The target is a DUF1806 family protein from Alicyclobacillus.

Target sequence: MGPIQRVLADEKLQSFVGQEVYLHLETTNGAYAGNNPSGGMAVCAYIRNVKVKFSRASITGLGPYRAGMKMDGGWIYAEGLTDWEETPDGKLLFAGYDNEGRLAVSLEISKTPFRV

Starting Fv, with heavy chain (HC) and light chain (LC) each numbered sequentially: VH: QVQLQESGPGLVKPSETLSLTCTVSGGSISEHFVYWGWIRQPPGKGLEWIGSITNSGRTNYNPSLKSRVTISVDTSKNQFSLKMNSMTAADTAVYYCARNGNGRRGGRLIRGGSNFFYWGQGTLVTVSS VL: QSALTQPPSVSGAPGQRVAISCTGSSANTLGGKEVHWYQQLPRTAPKLLIYGNSNRPSGVPDRFSGSQSGTSASLVITGLQPEDEADYFCQSRGNNPFTKVFGTGTKVTVL

In silico complex, binder last:
């Protein structure tokens, strides 16, 4: 992955609007990259391989970036995004890496199902 | 569990190109957000990071080696490779492939950061006429 | 090359404490960077020992500890045992989060 180019990433995210797609969204405070003996509570949240359809989408900010995806009656947001790529098979991937390259958030969008 | 194994010639002539392959088993090289790396160790000396690649082919290289290094990925074979041009005796080393600690374990996202958690056994490459 | 600097060797008797320093250079300072440590037993691949300055992966004994003081990092082995005789390497990121810099390595000898 490489640094998000906001305008291009916004265009690519918008190309998924109006169709059924599969979504991964995961966050963690990083407590389980080995061990966290200094006492911070391990925290994660994740959505895996859910089928969604959004009517609007955008990438905003100056870095780290925010992805917003509008669904009927609600929104999906991922913040802290720093890096992105398109895979050869057409998946759109976003990651939030900190200054040490630690992964804190991932957002993945695909027209085909993910392996769970 | 992820396992890595280096393969390639043990002997390379000066000025020629080294070509090594790392085969991944017990996991997929197509796993997103992970980095696959090459590290070398001259006999009796320290570790030197050569470069890393993602499943999509994005690379980062050691700036001092960048001009003669190419790392590539073949997701259909579950492999990634190192080519290093213009080999000299100073390039004699054990070459390791490795994976960073990012990824998923037990259904949770793992923040591996800049470290390498999984290592191959290493392969000695001697540069000699 | 801009390797992190470690002492070439340290030694101690069983049960003693040894410390290994890791310092940056003008080209690769440690300020604001996390330090990772690897143990390399003879004729084996490196194994991650400490990550993020002070965290131990599962299975690493608590006699291994790491710290970082902004300009240097330290690995401490307490209760030194014969099986701790190995090479130890520090590692940080380079000038961006996706480049890597290793230390020169330290041989620990158990007397």
């Amino acid at each position: 992955m490489g640094p998000i180019q906001r305008v291009l990433a916004d265009e690519k995210l918008q190309s998924f609007v109006g169709q059924e797609v599969y979504l991964h969204l995961e966050t963690t405070n990083g407590a389980y990259a080995g061990n966290n003996p200094s006492g911070g509570m391990a925290v994660c949240a994740y959505i895996r391989n859910v089928k969604v359809k959004f009517s609007r989408a955008s990438i905003t900010g100056l870095g780290p970036y925010r992805a917003g995806m509008k669904m009927d009656g609600g929104w999906i947001y991922a913040e802290g995004l720093t890096d992105w790529e398109e895979t050869p098979d057409g998946k759109l991937l976003f990651a939030g890496y900190d200054n040490e390259g630690r992964l804190a958030v991932s957002l993945e969008i695909s027209k085909t199902p993910f392996r769970v | 569990q992820v396992q890595l194994q280096e393969s390639g010639p043990g002997l390379v002539k000066p000025s020629e190109t080294l070509s090594l392959t790392c085969t991944v088993s017990g996991g997929s090289i197509s796993e997103h957000f992970v980095y696959w790396g090459w590290i070398r160790q001259p006999p009796g000396k320290g570790l030197e990071w050569i470069g890393s690649i993602t499943n999509s082919g994005r690379t980062n290289y050691n700036p001092s080696l960048k001009s003669r290094v190419t790392i590539s990925v073949d997701t259909s074979k579950n492999q990634f490779s190192l080519k290093m041009n213009s080999m000299t005796a100073a390039d004699t080393a054990v070459y390791y492939c490795a994976r960073n600690g990012n990824g998923r374990r037990g259904g949770r996202l793992i923040r591996g950061g800049s470290n390498f958690f999984y290592w191959g056994q290493g392969t000695l490459v001697t540069v000699s006429s | 090359q801009s390797a992190l600097t470690q002492p070439p060797s340290v030694s101690g008797a069983p049960g003693q404490r040894v410390a290994i320093s890791c310092t940056g250079s003008s080209a690769n300072t440690l300020g604001g960077k996390e330090v990772h440590w690897y143990q390399q037993l003879p004729r084996t691949a490196p194994k991650l020992l400490i990550y993020g300055n002070s965290n131990r992966p599962s299975g690493v004994p608590d006699r291994f500890s790491g710290s970082q003081s902004g300009t240097s990092a330290s690995l401490v082995i307490t209760g030194l045992q014969p099986e701790d005789e190995a090479d130890y390497f520090c590692q940080s990121r380079g000038n961006n989060p996706f480049t890597k810099v290793f230390g020169t390595g330290t041989k620990v000898t158990v007397l």

All structures and binding effects here were computed rather than measured.

For this binder, HC T54L with LC K33R and Y51F was predicted to be roughly binding-neutral. Neither this variant nor the starting design had a reliable pose, and the starting design remained the reference.

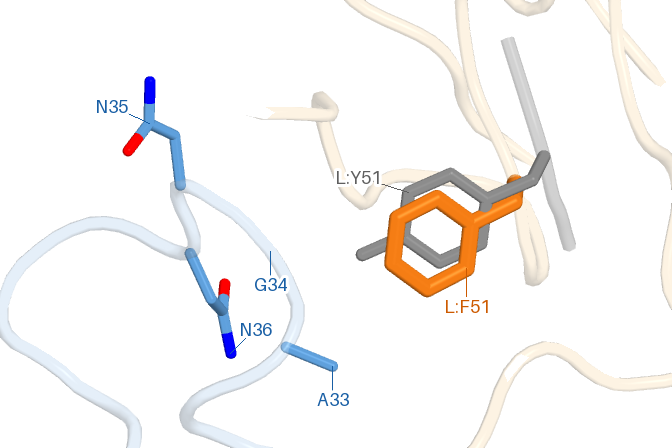
LC Y51F near target A33–N36, with the old side chain gray, the new one orange and target residues blue. Dashes in these pictures mark polar contacts in a single prediction; a bond that most other predictions lack is treated as absent in the text.

Under HC R108G and R111P with LC E34Y, interaction was predicted to be disfavoured. The mutations removed charges from CDR-H3 and CDR-L1, but no dependable contacts explained the loss.

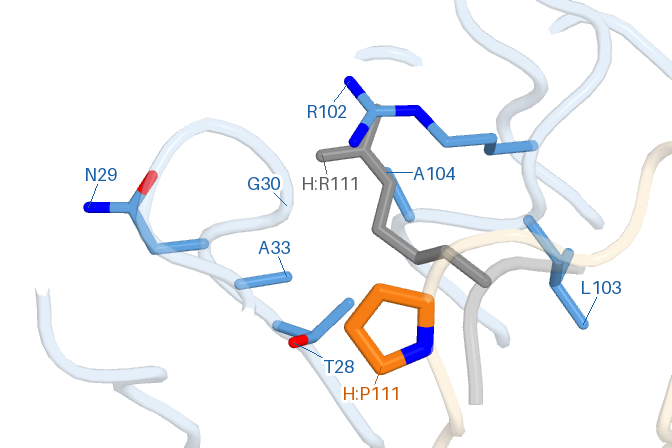
HC R111P near target T28–G30 and R102–A104.

With HC F33R, R58N and N102K, the binder was expected to bind less avidly. All three HC CDRs changed, and the pose remained uncertain.

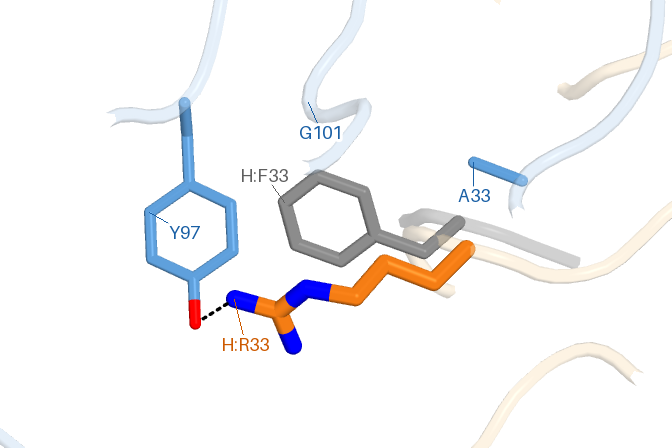
HC F33R near target A33, Y97 and G101, with the old binder overlaid on the new pose.

HC F33L and R111D with LC Y51P were predicted to hinder binding. Two aromatic rings were removed and a charge reversed, again without a trustworthy pose to interpret.

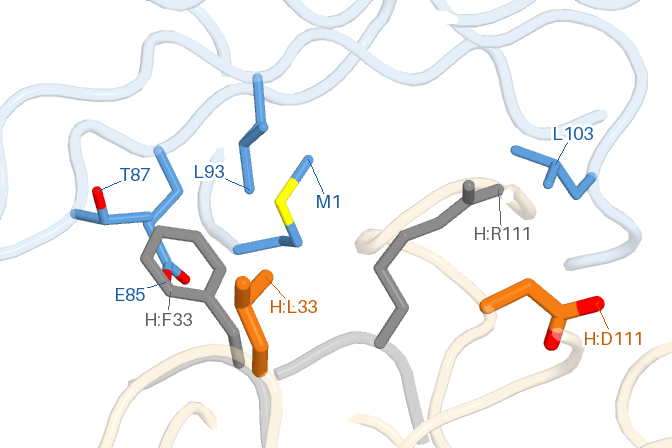
HC F33L and R111D near target M1, E85, L93 and L103, with the old binder overlaid on the new pose.

Under HC H32F, N55H and R111Q, the modelled interaction was essentially unaffected. The pose stayed unresolved and the reference unchanged.

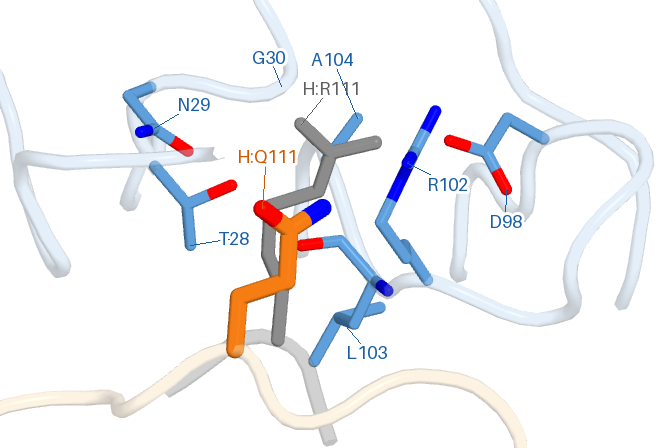
HC R111Q near target T28–G30, D98 and R102–A104.

With HC R111S and LC K33D and E34N, the binder was expected to bind less avidly. This more negatively charged variant also lacked a settled pose, leaving the cause unclear.

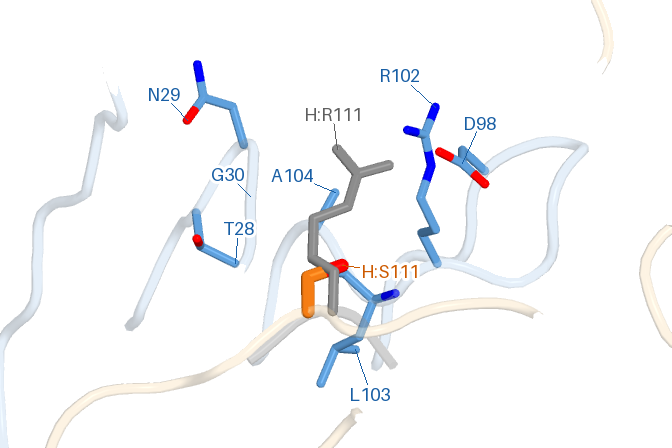
HC R111S near target T28–G30, D98 and R102–A104.

HC Y35F and R58V with LC P97R were predicted to help binding, and this variant became the reference. A credible pose emerged, with HC F35 against target Y97 and HC V58 against target M1 and G2. In CDR-L3, LC R97 lay along target T82, Y97, N99 and G101 and hydrogen-bonded to the target D98 backbone. Arginine offers reach and hydrogen-bond donors that proline lacks, though its contribution was not isolated.

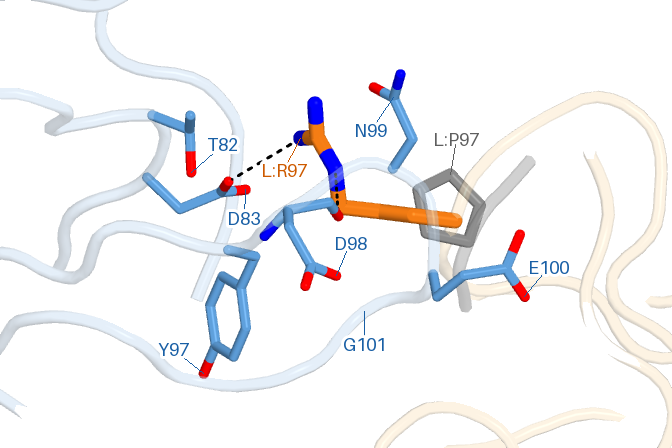
LC P97R near target T82, D83 and Y97–G101.

Under HC R111M with LC E34T and S54Q, interaction was predicted to be strongly favoured, making this the new reference. In CDR-H3, HC R111 had formed a salt bridge with target D98 but sat near the like-charged target R102. In the shifted pose, HC M111 nestled against target E26–T28, V43 and L103–V105 and made a backbone hydrogen bond with target M41. A flexible, uncharged side chain probably suited this partly hydrophobic patch.

In CDR-L1, LC T34 kept the backbone hydrogen bond to target E100 without glutamate's charge repulsion, while a hydrogen bond replaced the salt bridge to target R102. LC position 54 made no lasting contact either way. Elsewhere, HC H32, N55 and G101 gained hydrogen bonds to target E85, M1 and S38, respectively.

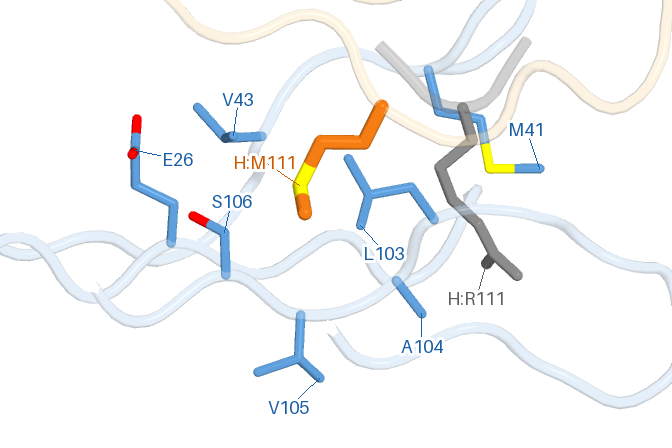
HC R111M near target E26, M41, V43 and L103–S106.

With HC N55A and G112F and LC T34D, the binder was expected to bind less avidly. The pose moved, HC A55 lost asparagine's hydrogen bonds to target M1 and E85, and HC F112 lost glycine's backbone pairing with target L103. LC D34 restored the salt bridge to target R102, but also placed negative charge beside target E100 again.

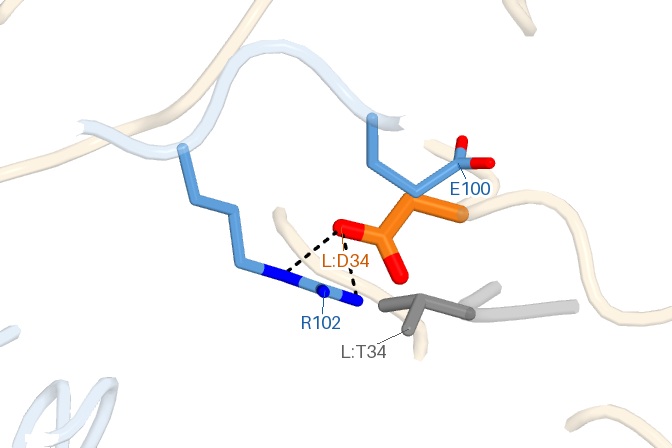
LC T34D near target E100 and R102.

HC I110F and G112S with LC F98A were predicted to hinder binding severely. All three positions disengaged: HC 110 from target G40, HC 112 from target L103, and LC 98 from target Y97 and G101. HC M111 also lost its backbone bond to target M41, suggesting that its neighbours helped position it.

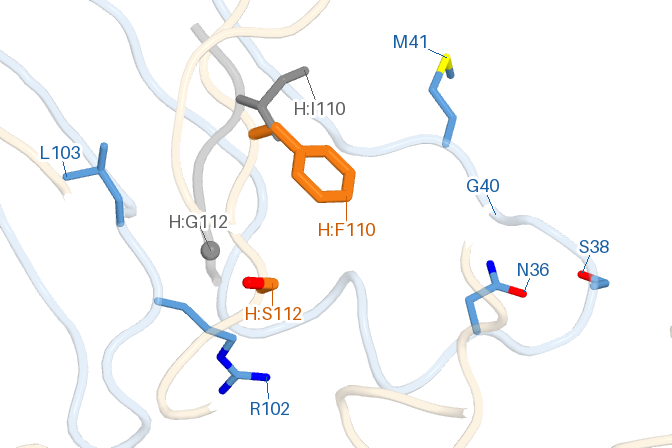
HC I110F and G112S near target N36, S38, G40, M41, R102 and L103.

Under HC G107L and F117L with LC R56N, interaction was predicted to be disfavoured. HC L107 switched its backbone hydrogen bond from target R48 to H24 and added packing on target N49, F114 and R115. However, HC L117 lost the ring's contact with target P37 and S38, and LC N56 lost a marginal contact with target G34–N36. The shifted pose also broke the salt bridge from HC R104 to target E26, so the losses apparently outweighed the new packing.

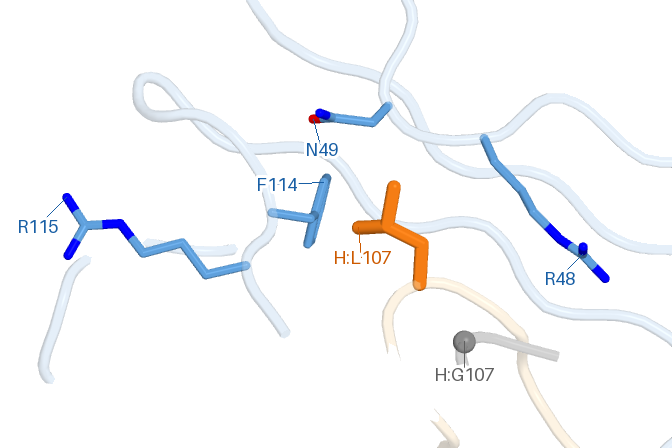
HC G107L near target R48, N49, F114 and R115.

With HC S114N and LC P57V and F98W, the binder was expected to bind more avidly, and this variant became the reference. HC N114 packed against target G101, which serine had only grazed. LC W98 kept the aromatic contact with target Y97 but left G101, while LC position 57 remained peripheral. LC R97 gained a hydrogen bond to target N99, although HC N115 and LC T34 lost theirs to target G39 and R102. A closer fit around target Y97–G101 may explain the gain.

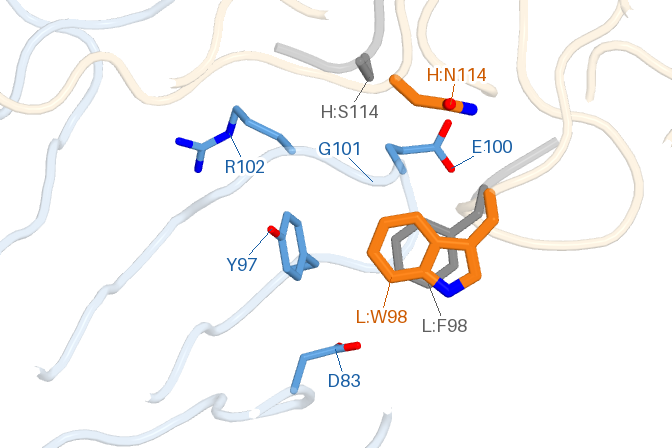
LC F98W and HC S114N near target D83, Y97 and E100–R102.

HC L109I with LC K33W and W98F was predicted to hinder binding. LC W33 added packing on target N99 and E100, and LC F98 regained target G101. But the β-branched HC I109 only brushed target E26, where leucine had packed, and HC R104 lost its salt bridge to that residue. Loosening around target E26 plausibly cost more than the LC gained.

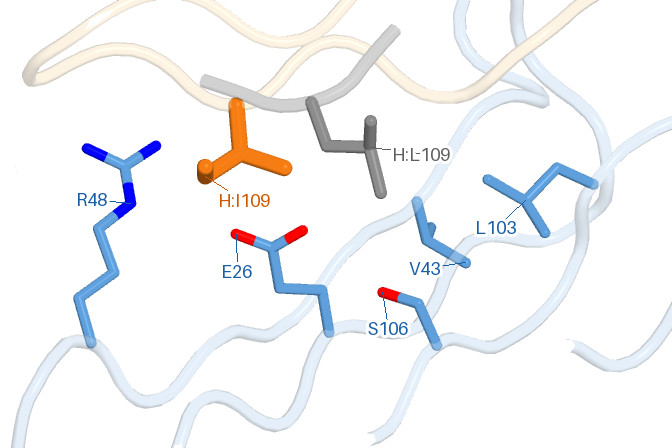
HC L109I near target E26, V43, R48, L103 and S106.

Under HC N60Y and I110L with LC W98F, interaction was predicted to be disfavoured. HC Y60 added only glancing contact with target P3 and D83, and LC F98 again reached target G101. HC L110 left target G40, and in the altered pose HC M111 lost target E26, T27 and A104. Even an isomer of isoleucine may have unsettled CDR-H3, though the accompanying mutations could share responsibility.

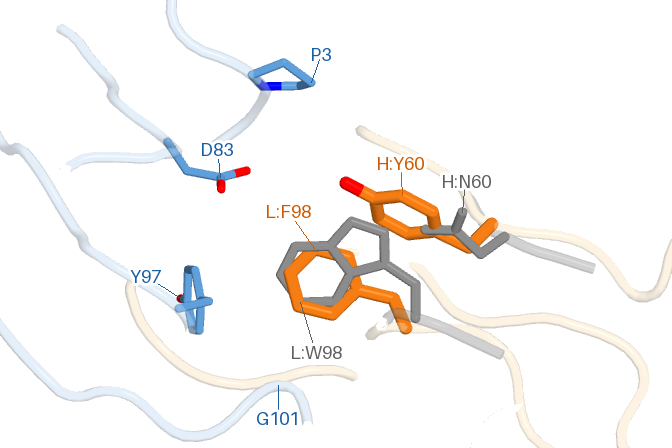
LC W98F and HC N60Y near target P3, D83, Y97 and G101.

With HC N102F and G113R and LC R93F, the binder was expected to bind far less avidly. No reliable pose survived. In the reference, HC N102 had rested on target L103, HC G113 had skirted target G101 and R102, and LC R93 had bonded to the target N99 backbone and paired with E100. Losing that salt bridge and adding arginine near target R102 were both plausible causes.

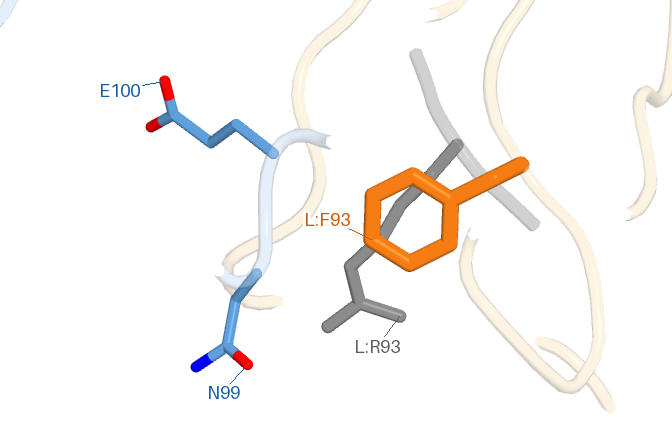
LC R93F near target N99 and E100.

HC I110V, G112E and G113A were predicted to hinder binding greatly. HC A113 gained a backbone hydrogen bond with target G101, but HC V110 left target G40, and HC E112 traded backbone pairing with target L103 for packing on R102. As the pose shifted, HC L109 and M111 lost target E26, and HC R104 lost its salt bridge to target E108. This stretch of CDR-H3 seemed to need its original shape.

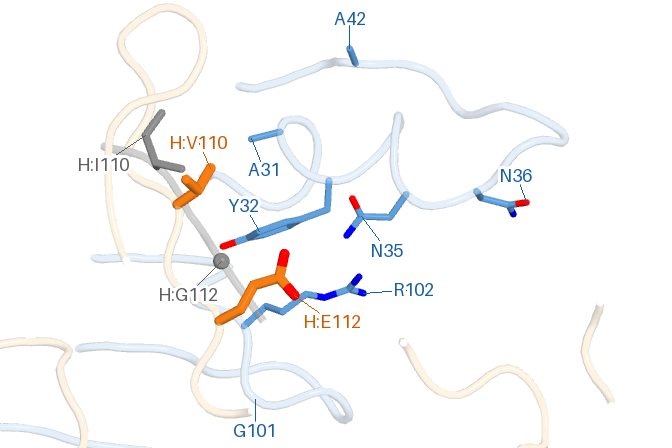
HC G112E and I110V near target A31, Y32, N35, N36, A42, G101 and R102.

Under HC I110L with LC T34V and R93I, interaction was predicted to be strongly disfavoured. LC V34 preserved threonine's contacts with target E100, but HC L110 again disengaged from target G40, and the pose shifted. LC I93 could form neither the salt bridge to target E100 nor the side-chain hydrogen bond to target N99, probably removing an important polar anchor.

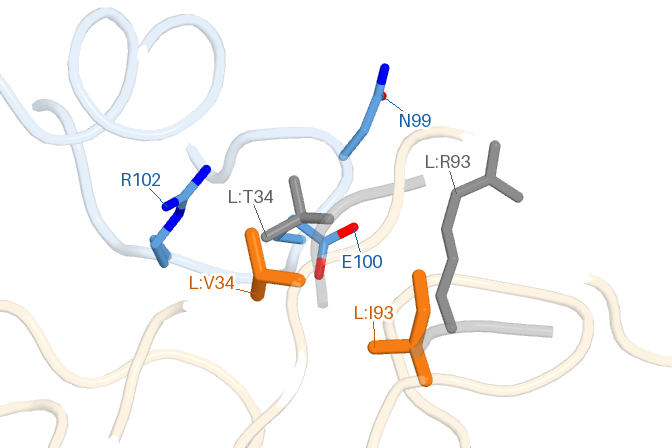
LC T34V and R93I near target N99, E100 and R102.

The best design carried HC Y35F, R58V, R111M and S114N with LC E34T, S54Q, P57V, P97R and F98W. It had a confidently modelled interface and was predicted to bind far better than the starting design.

Final sequence: VH: QVQLQESGPGLVKPSETLSLTCTVSGGSISEHFVFWGWIRQPPGKGLEWIGSITNSGVTNYNPSLKSRVTISVDTSKNQFSLKMNSMTAADTAVYYCARNGNGRRGGRLIMGGNNFFYWGQGTLVTVSS VL: QSALTQPPSVSGAPGQRVAISCTGSSANTLGGKTVHWYQQLPRTAPKLLIYGNQNRVSGVPDRFSGSQSGTSASLVITGLQPEDEADYFCQSRGNNRWTKVFGTGTKVTVL

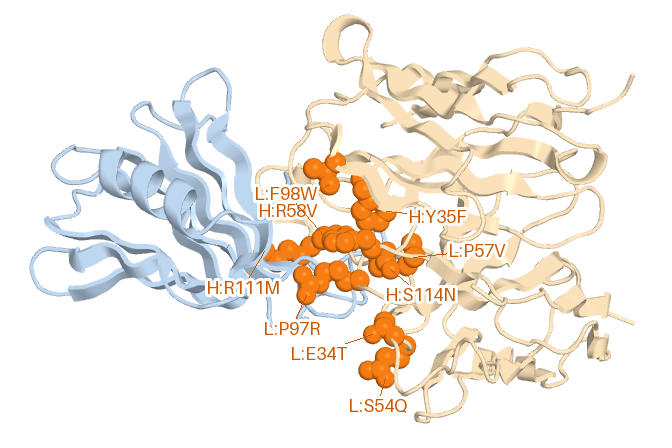
The final complex, with the target pale blue, the binder pale orange and side chains that differ from the start as orange spheres.

Because mutations always came in groups, preferences at single positions remain inferences. The predictions favour a CDR-H3 with flexible, hydrophobic HC M111 against target V43 and L103–V105, flanked by HC I110 on target G40 and HC G112 pairing with the target L103 backbone. HC R104 supplies positive charge to target E26 and E108, supported by HC L109 on E26.

At the target Y97–G101 segment, they favour arginines at LC 93 and 97, an aromatic at LC 98, preferably tryptophan, and a small neutral residue at LC 34. Around this core, polar HC H32 and N55 engage target E85, HC T54–S56 bond to the target M1 backbone, and the rings of HC F33, HC F117 and LC Y51 provide packing.

The predictions argue against replacing HC I110, HC G112 or LC R93, placing an acid beside target E100, or gaining peripheral packing at the expense of these central contacts.